Target: serine/threonine protein kinase from Cystobacterineae (possibly one domain of it): MLPMNATRLPSLVLISCLGFGCTASGVSIRPDGGPGPQPCSEKALEAMKILQLRPGDSSSAEIDANQSHQQGITVNDGPVESYLTEDLGPLSPVTRLYGQIWTGGPNVVIRYYEARPPDGETIPICAVARLGRGGLLKKPGPRPGSAVLEFSRTGIYIVDSFR

Starting binder, a nanobody, with residues numbered sequentially along each chain: QVQLQESGGGLEQPGGSLRLSCATSGVILKKYIVGWYRQAPGKQRELVATFTFGDRTIYADFVEGRFTISRDNAKNTVYLQMNGLRPEDTAVYYCHALQFYGSGADSDSYWGQGTQVTVSS

The structures and outcomes described here are all computed; no binding has been measured.

### Step 1: position 58

The mutation is I to Y at position 58, in CDR2. In the starting design, I58 is a greasy side chain resting against L51, Q52 and P90 of the target. The calculation disfavors the change, and the starting design remains the best design so far. The model does not settle on a placement for Y58, so there are no new contacts to read. One plausible reason is size: tyrosine is much bulkier than isoleucine and may not fit the same space.

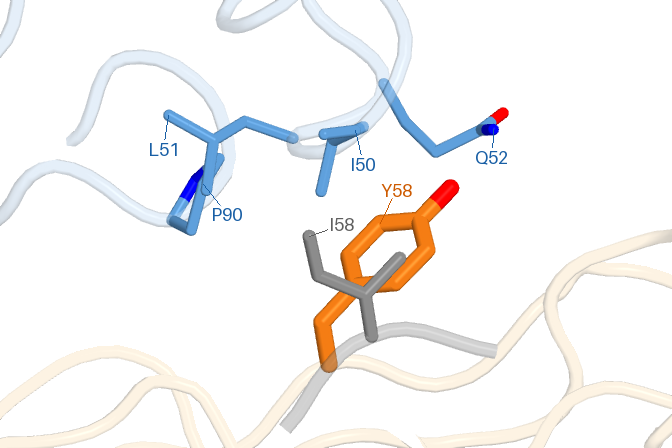
I to Y at position 58, with the old side chain in gray, the new one in orange and target residues I50, L51, Q52 and P90 in blue. Only one of the repeated predictions is pictured each time, with dashes for its possible hydrogen bonds; the text goes by what most predictions agree on, which may be fewer bonds.

### Step 2: position 100

Here F becomes Y at position 100, in CDR3. F100 lies against A47, I123 and P124 of the target, a largely nonpolar patch. Predicted affinity is far higher, and the Y100 design becomes the best design so far. Y100 keeps the same three neighbors, so the listed contacts do not explain the size of the gain. The only chemical difference is a hydroxyl group, which presumably finds favorable polar surroundings at the edge of the patch.

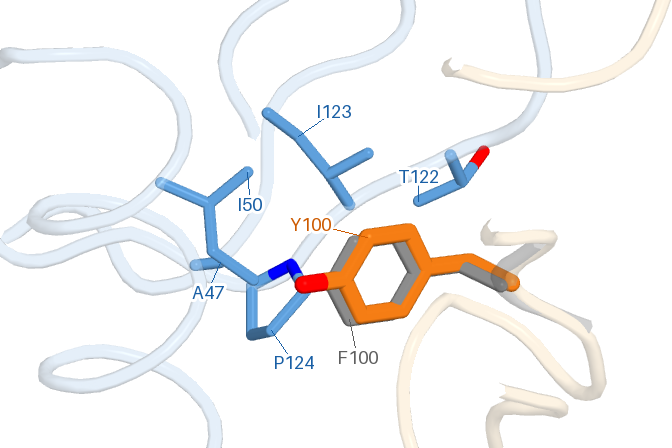
F to Y at position 100, shown with target residues A47, I50, T122, I123 and P124.

### Step 3: positions 52, 53, 100 and 105

Four mutations come together: T to S at position 52, F to M at position 53, Y to F at position 100 and A to V at position 105. In CDR2, T52 touches L51 and P90 of the target, while F53 reaches L51, P90, L91, P117 and I123. In CDR3, Y100 covers A47, I123 and P124, and A105 only comes near K43. The calculation strongly disfavors the set, so the best design so far is unchanged. None of the four new residues has a reliable modelled position. Losing the Y100 hydroxyl probably contributes, since step 2 isolates its benefit; the shares of the other three cannot be separated.

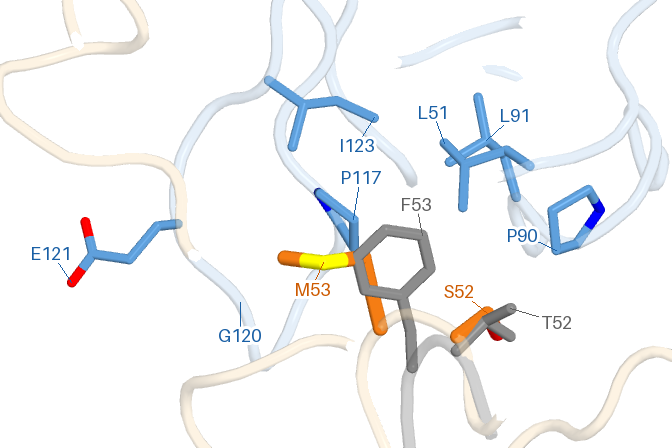
F to M at position 53 and T to S at position 52, near target residues L51, P90, L91, P117, G120, E121 and I123.

### Step 4: positions 52, 54, 58 and 105

This step combines T to Y at position 52, G to R at position 54, I to K at position 58 and A to W at position 105. T52 touches L51 and P90 of the target, and I58 touches L51, Q52 and P90. G54 is merely close to D119, as A105 is to K43. Predicted affinity is far lower, and the best design so far stands. The model leaves all four replacements without a dependable placement. Each is much larger than the residue it replaces, and K58 also brings a charge to a mostly nonpolar spot, so crowding is a reasonable suspicion, though no single mutation can be blamed.

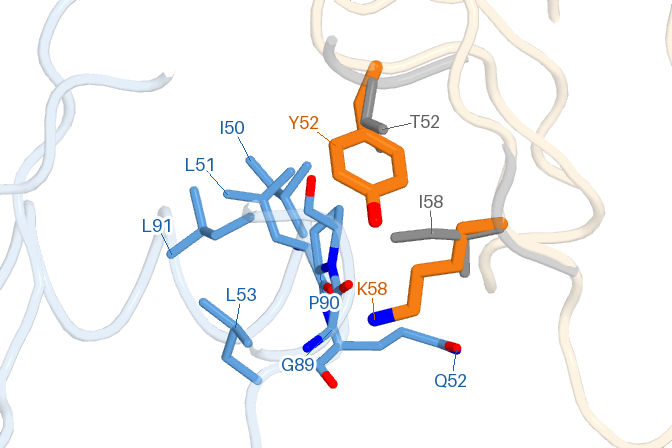
I to K at position 58 and T to Y at position 52, with the variant laid onto the earlier design's pose beside target residues I50, L51, Q52, L53, G89, P90 and L91.

### Step 5: position 58

Position 58 changes again, this time from I to T and alone. I58 still rests on L51, Q52 and P90 of the target. The mutation is disfavored by the calculation, and I58 stays in the best design so far. T58 keeps Q52 and P90 but no longer touches L51. Nearby, the binder's R56 gains contact with P90 and its D61 forms a salt bridge with the target's R54, while F53 loses P90. The likely cost is greasy surface: threonine is smaller and more polar than isoleucine.

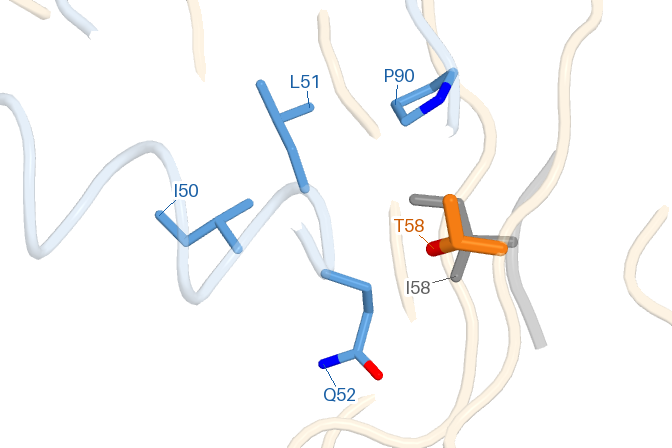
I to T at position 58, with target residues I50, L51, Q52 and P90.

### Step 6: positions 98 and 99

Two neighbors in CDR3 change: L to I at position 98 and Q to R at position 99. L98 sits against I50 of the target, and Q99 is only near E121. Predicted affinity is higher, and the pair is carried into the best design so far. I98 keeps the contact with I50, while R99 forms a salt bridge with E121. Y100, itself unchanged, now hydrogen-bonds to E46 and to the backbone of A47. Pairing a positive side chain with a negative one is a likely source of the gain, although the two mutations were not tried separately.

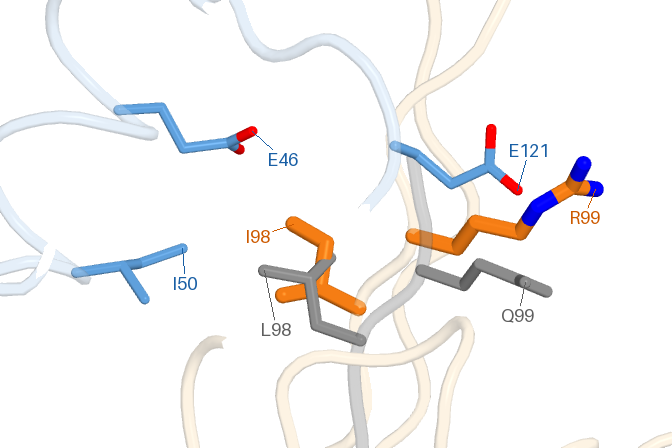
L to I at position 98 and Q to R at position 99, near target residues E46, I50 and E121.

### Step 7: positions 53, 99, 100 and 105

The set is F to L at position 53, R to S at position 99, Y to R at position 100 and A to G at position 105. F53 spans L51, P90, L91, P117 and I123 of the target; R99 holds its salt bridge with E121; Y100 packs against A47, I123 and P124 and hydrogen-bonds to E46 and the backbone of A47; A105 lies near K43. The calculation strongly disfavors this combination, and the best design so far does not change. No replacement is placed with confidence. S99 cannot supply the charge that paired with E121, and R100 lacks an aromatic ring, so losses at both sites are plausible but not separable.

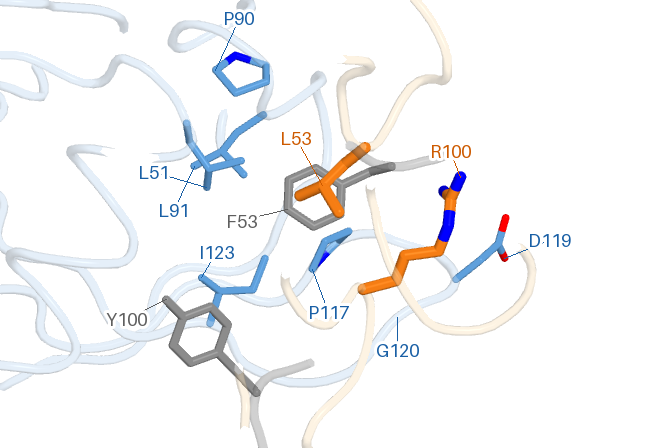
F to L at position 53 and Y to R at position 100, with target residues L51, P90, L91, P117, D119, G120 and I123.

### Step 8: positions 103 and 104

Further along CDR3, S becomes R at position 103 and G becomes S at position 104. S103 is close to E114 and T122 of the target without firm contact, and G104 is similarly near K43, T122, I123 and P124. Predicted affinity is essentially unchanged, so the pair is not carried forward. R103 now lies against Y113 and E114, and its backbone hydrogen-bonds to E114. S104 remains only near K43, while G102 gains a backbone-to-backbone hydrogen bond with T122. The contacts do not explain why these additions bring no predicted gain.

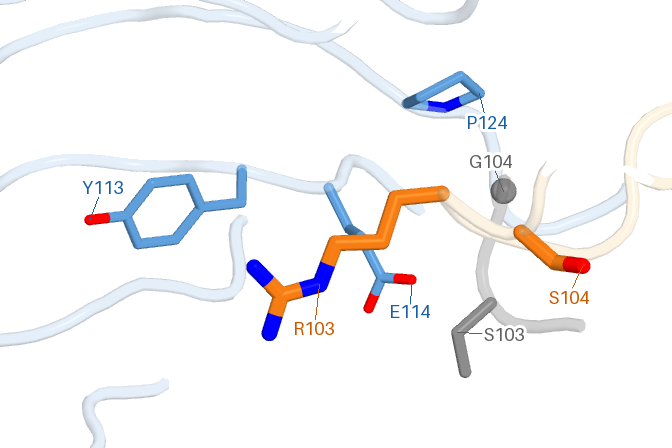
S to R at position 103 and G to S at position 104, with the old binder laid onto the new pose near target residues Y113, E114 and P124.

### Step 9: positions 53, 99, 100 and 104

Four mutations are combined: F to Y at position 53, R to H at position 99, Y to F at position 100 and G to S at position 104. F53 covers the L51, P90, L91, P117 and I123 surface of the target, R99 pairs with E121, and Y100 bonds to E46 and the A47 backbone while packing on A47, I123 and P124. G104 has only loose proximity to the target. Predicted affinity is far lower; the best design so far is kept. The model offers no trustworthy position for any new residue. F100 cannot make the side-chain hydrogen bonds of Y100, a probable part of the loss, with the rest unresolved.

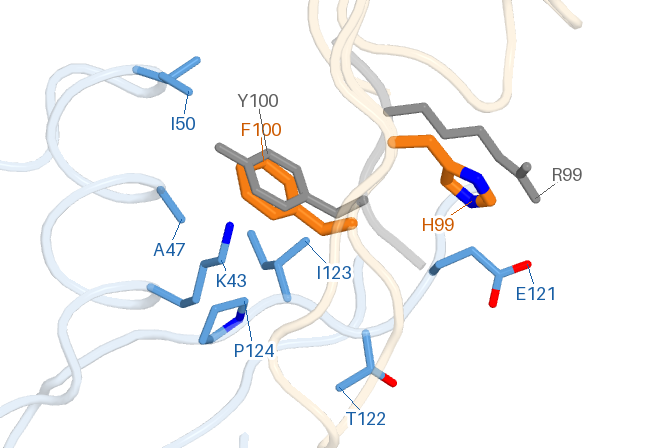
Y to F at position 100 and R to H at position 99, beside target residues K43, A47, I50, E121, T122, I123 and P124.

### Step 10: positions 54 and 104

G becomes I at position 54 in CDR2, and G becomes E at position 104 in CDR3. G54 is near D119 of the target, and G104 is near K43, T122, I123 and P124. The calculation strongly disfavors the pair, leaving the best design so far in place. I54 does gain contact with P117, and E104 stays near K43. F53 picks up G120, and the backbones of G102 and S103 gain hydrogen bonds to T122 and E114. However, T52 loses L51 and P90, and F53 loses L51. A bulky side chain at position 54 may push its CDR2 neighbors off the target, but E104 could also contribute.

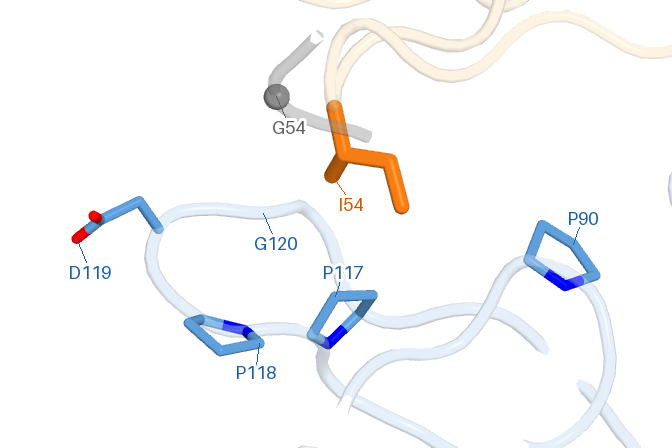
G to I at position 54, near target residues P90, P117, P118, D119 and G120.

### Step 11: position 104

This single mutation is G to M at position 104. G104 is close to K43, T122, I123 and P124 of the target but makes no firm contact. The change is disfavored by the calculation, and G104 remains in the best design so far. M104 stays near K43 alone. G102 gains a backbone-to-backbone hydrogen bond with T122, while R56 no longer touches S92. The long side chain apparently adds bulk without finding a surface to cover.

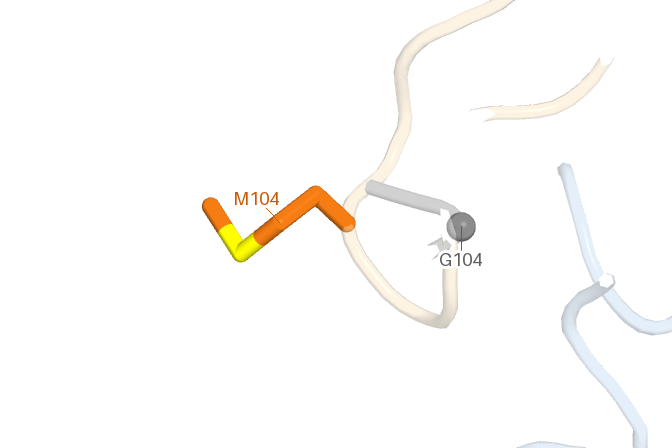
G to M at position 104, with the old binder laid onto the new pose and no target residue close enough to be drawn.

### Step 12: positions 56, 59, 100 and 104

Here R becomes A at position 56, Y becomes S at position 59, Y becomes N at position 100 and G becomes I at position 104. R56 forms a salt bridge with D87 of the target and touches S92; Y59 is near Q52; Y100 has its packing and hydrogen bonds around E46, A47, I123 and P124; G104 is loosely placed beside the target. Predicted affinity is far lower, and the best design so far is retained. All four new residues lack a firm modelled position. A56 has no charge to offer D87, and N100 has no ring, so either could matter, but the set does not separate them.

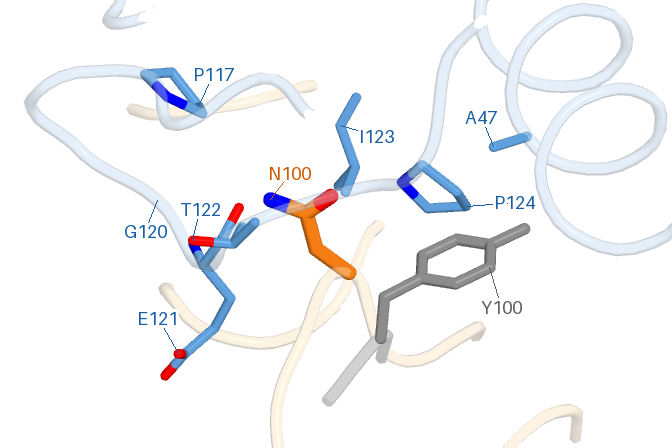
Y to N at position 100, with the variant laid onto the earlier design's pose near target residues A47, P117, G120, E121, T122, I123 and P124.

### Step 13: positions 31 and 100

K becomes R at position 31 in CDR1, and Y becomes I at position 100. K31 is near E121 of the target, and Y100 packs on A47, I123 and P124 while hydrogen-bonding to E46 and the A47 backbone. The calculation strongly disfavors the pair, so Y100 stays in the best design so far. R31 remains near E121, and I100 touches A47, I50 and I123 but makes neither hydrogen bond. Elsewhere, D106 gains a salt bridge with K43 and G102 a backbone hydrogen bond with T122, while S107 loses its bond to K43 and F53 loses P90. Because R31 keeps the same charge, the loss of tyrosine's polar group is the likelier cause.

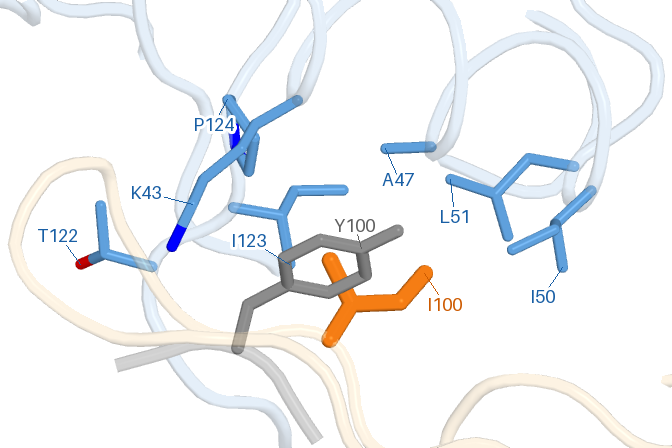
Y to I at position 100, with target residues K43, A47, I50, L51, T122, I123 and P124.

### Step 14: positions 52, 53, 100 and 103

The mutations are T to S at position 52, F to Y at position 53, Y to F at position 100 and S to V at position 103. T52 touches L51 and P90 of the target, F53 covers L51, P90, L91, P117 and I123, Y100 bonds to E46 and the A47 backbone, and S103 is near E114 and T122. Predicted affinity is far lower, and the best design so far holds. The new side chains have no well-defined placement. Removing the hydroxyl at position 100 is again a probable contributor, while adding one at position 53 puts a polar group on a mainly greasy surface.

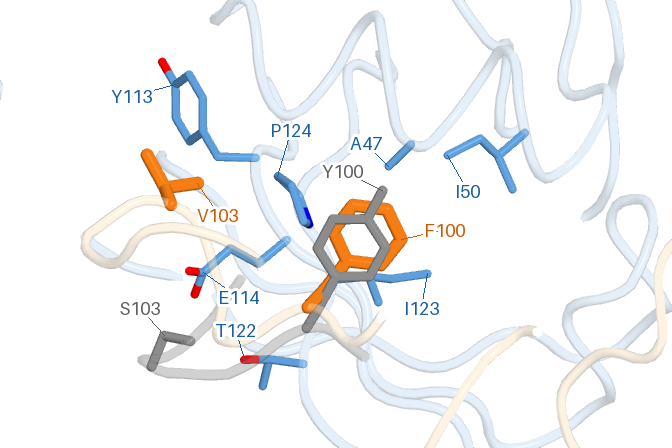
Y to F at position 100 and S to V at position 103, near target residues A47, I50, Y113, E114, T122, I123 and P124.

### Step 15: positions 52 and 53

Two adjacent CDR2 residues change: T to K at position 52 and F to N at position 53. T52 rests on L51 and P90 of the target, and F53 on L51, P90, L91, P117 and I123. The calculation strongly disfavors the pair, and both original residues stay in the best design so far. Neither K52 nor N53 settles into a confident position. A charged and a polar side chain are poor matches for this mostly nonpolar surface, although their effects cannot be told apart.

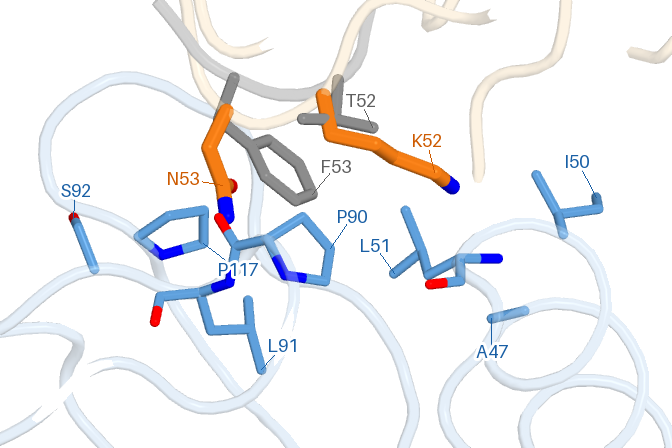
F to N at position 53 and T to K at position 52, with the variant laid onto the earlier design's pose beside target residues A47, I50, L51, P90, L91, S92 and P117.

### Step 16: positions 58, 59, 103 and 104

This step joins I to T at position 58, Y to F at position 59, S to R at position 103 and G to S at position 104. I58 touches L51, Q52 and P90 of the target; Y59 is near Q52; S103 and G104 lie close to the target without firm contact. Predicted affinity is higher, and all four mutations enter the best design so far. T58 keeps Q52 and P90, the backbone of F59 hydrogen-bonds to Q52, and R103 lies on Y113 and E114, with its backbone bonded to E114. I33 now reaches L51, and L47 and T50 reach I50, though T52 loses P90. These wider contacts may offset the smaller T58, but the gain belongs to the combination: T58 alone is disfavored in step 5, and R103 with S104 is neutral in step 8.

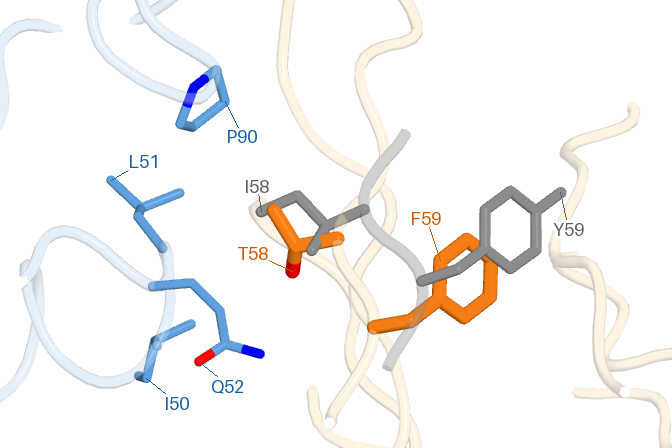
I to T at position 58 and Y to F at position 59, with target residues I50, L51, Q52 and P90.

### Step 17: positions 31, 33, 53 and 54

The set is K to L at position 31, I to L at position 33, F to L at position 53 and G to V at position 54. K31 lies against E121 of the target and I33 against L51. F53 covers L51, P90, L91, P117, G120 and I123, while G54 is near D119. The calculation strongly disfavors the combination, and the best design so far is unchanged. L31 still touches E121, and L33 reaches both I50 and L51. L53, however, is left merely near G120, and V54 has no lasting contact. Leucine's smaller, nonaromatic side chain probably covers this surface less well than phenylalanine, though the other mutations may also contribute.

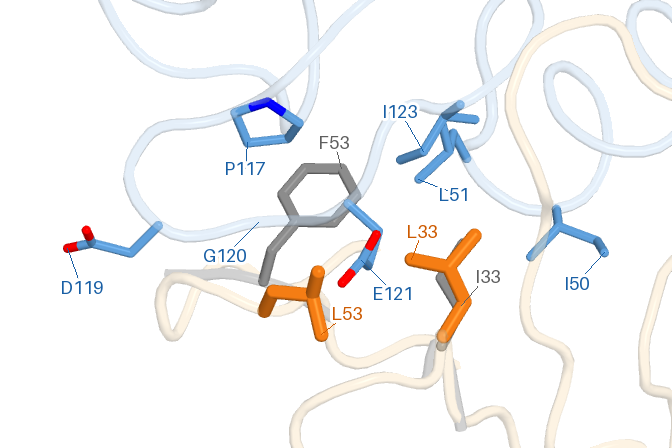
F to L at position 53 and I to L at position 33, near target residues I50, L51, P117, D119, G120, E121 and I123.

### Final design and what this target wants

The design from step 16 is the overall best, with predicted affinity far higher than that of the starting design: QVQLQESGGGLEQPGGSLRLSCATSGVILKKYIVGWYRQAPGKQRELVATFTFGDRTTFADFVEGRFTISRDNAKNTVYLQMNGLRPEDTAVYYCHAIRYYGRSADSDSYWGQGTQVTVSS

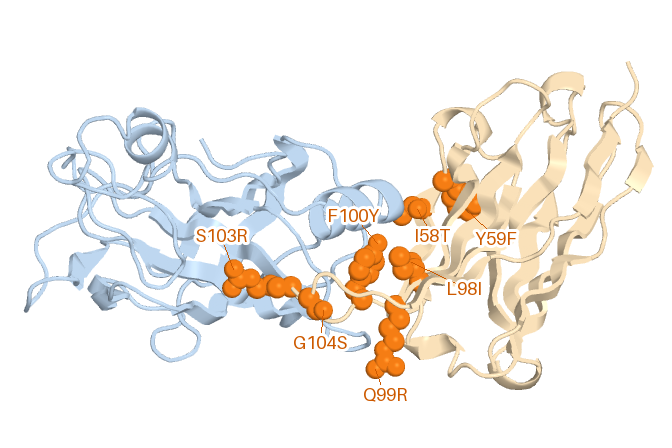
The whole final complex, with the target in pale blue, the binder in pale orange and the side chains that differ from the start as orange spheres.

The predictions favor a binder that covers the target's greasy surface with CDR2 and CDR3 and places charges at its rim. Position 100 has the clearest lesson: tyrosine is strongly favored over phenylalanine when tested alone. It combines a ring against A47, I123 and P124 with hydrogen bonds to E46 and the A47 backbone, and every set that replaces it fares far worse.

Position 53 appears to want phenylalanine, which spans L51, P90, L91, P117, G120 and I123. Methionine, leucine, tyrosine and asparagine all appear in strongly disfavored sets, but none was tested alone. Small T52 and G54 are also best kept, with the same caution.

At the rim, R99 faces E121 and R56 faces D87, so positive side chains suit both places, though neither was isolated. Position 98 needs a greasy residue against I50; leucine and isoleucine both make that contact.

Position 58 depends on its surroundings. Tyrosine and threonine are each disfavored alone, yet threonine is accepted alongside F59, R103 and S104. At position 104, methionine alone is disfavored, while serine is tolerated beside R103. The main things to avoid are bulk where the loops run close to the target, polar or charged groups on the greasy CDR2 surface, and any loss of the tyrosine at position 100.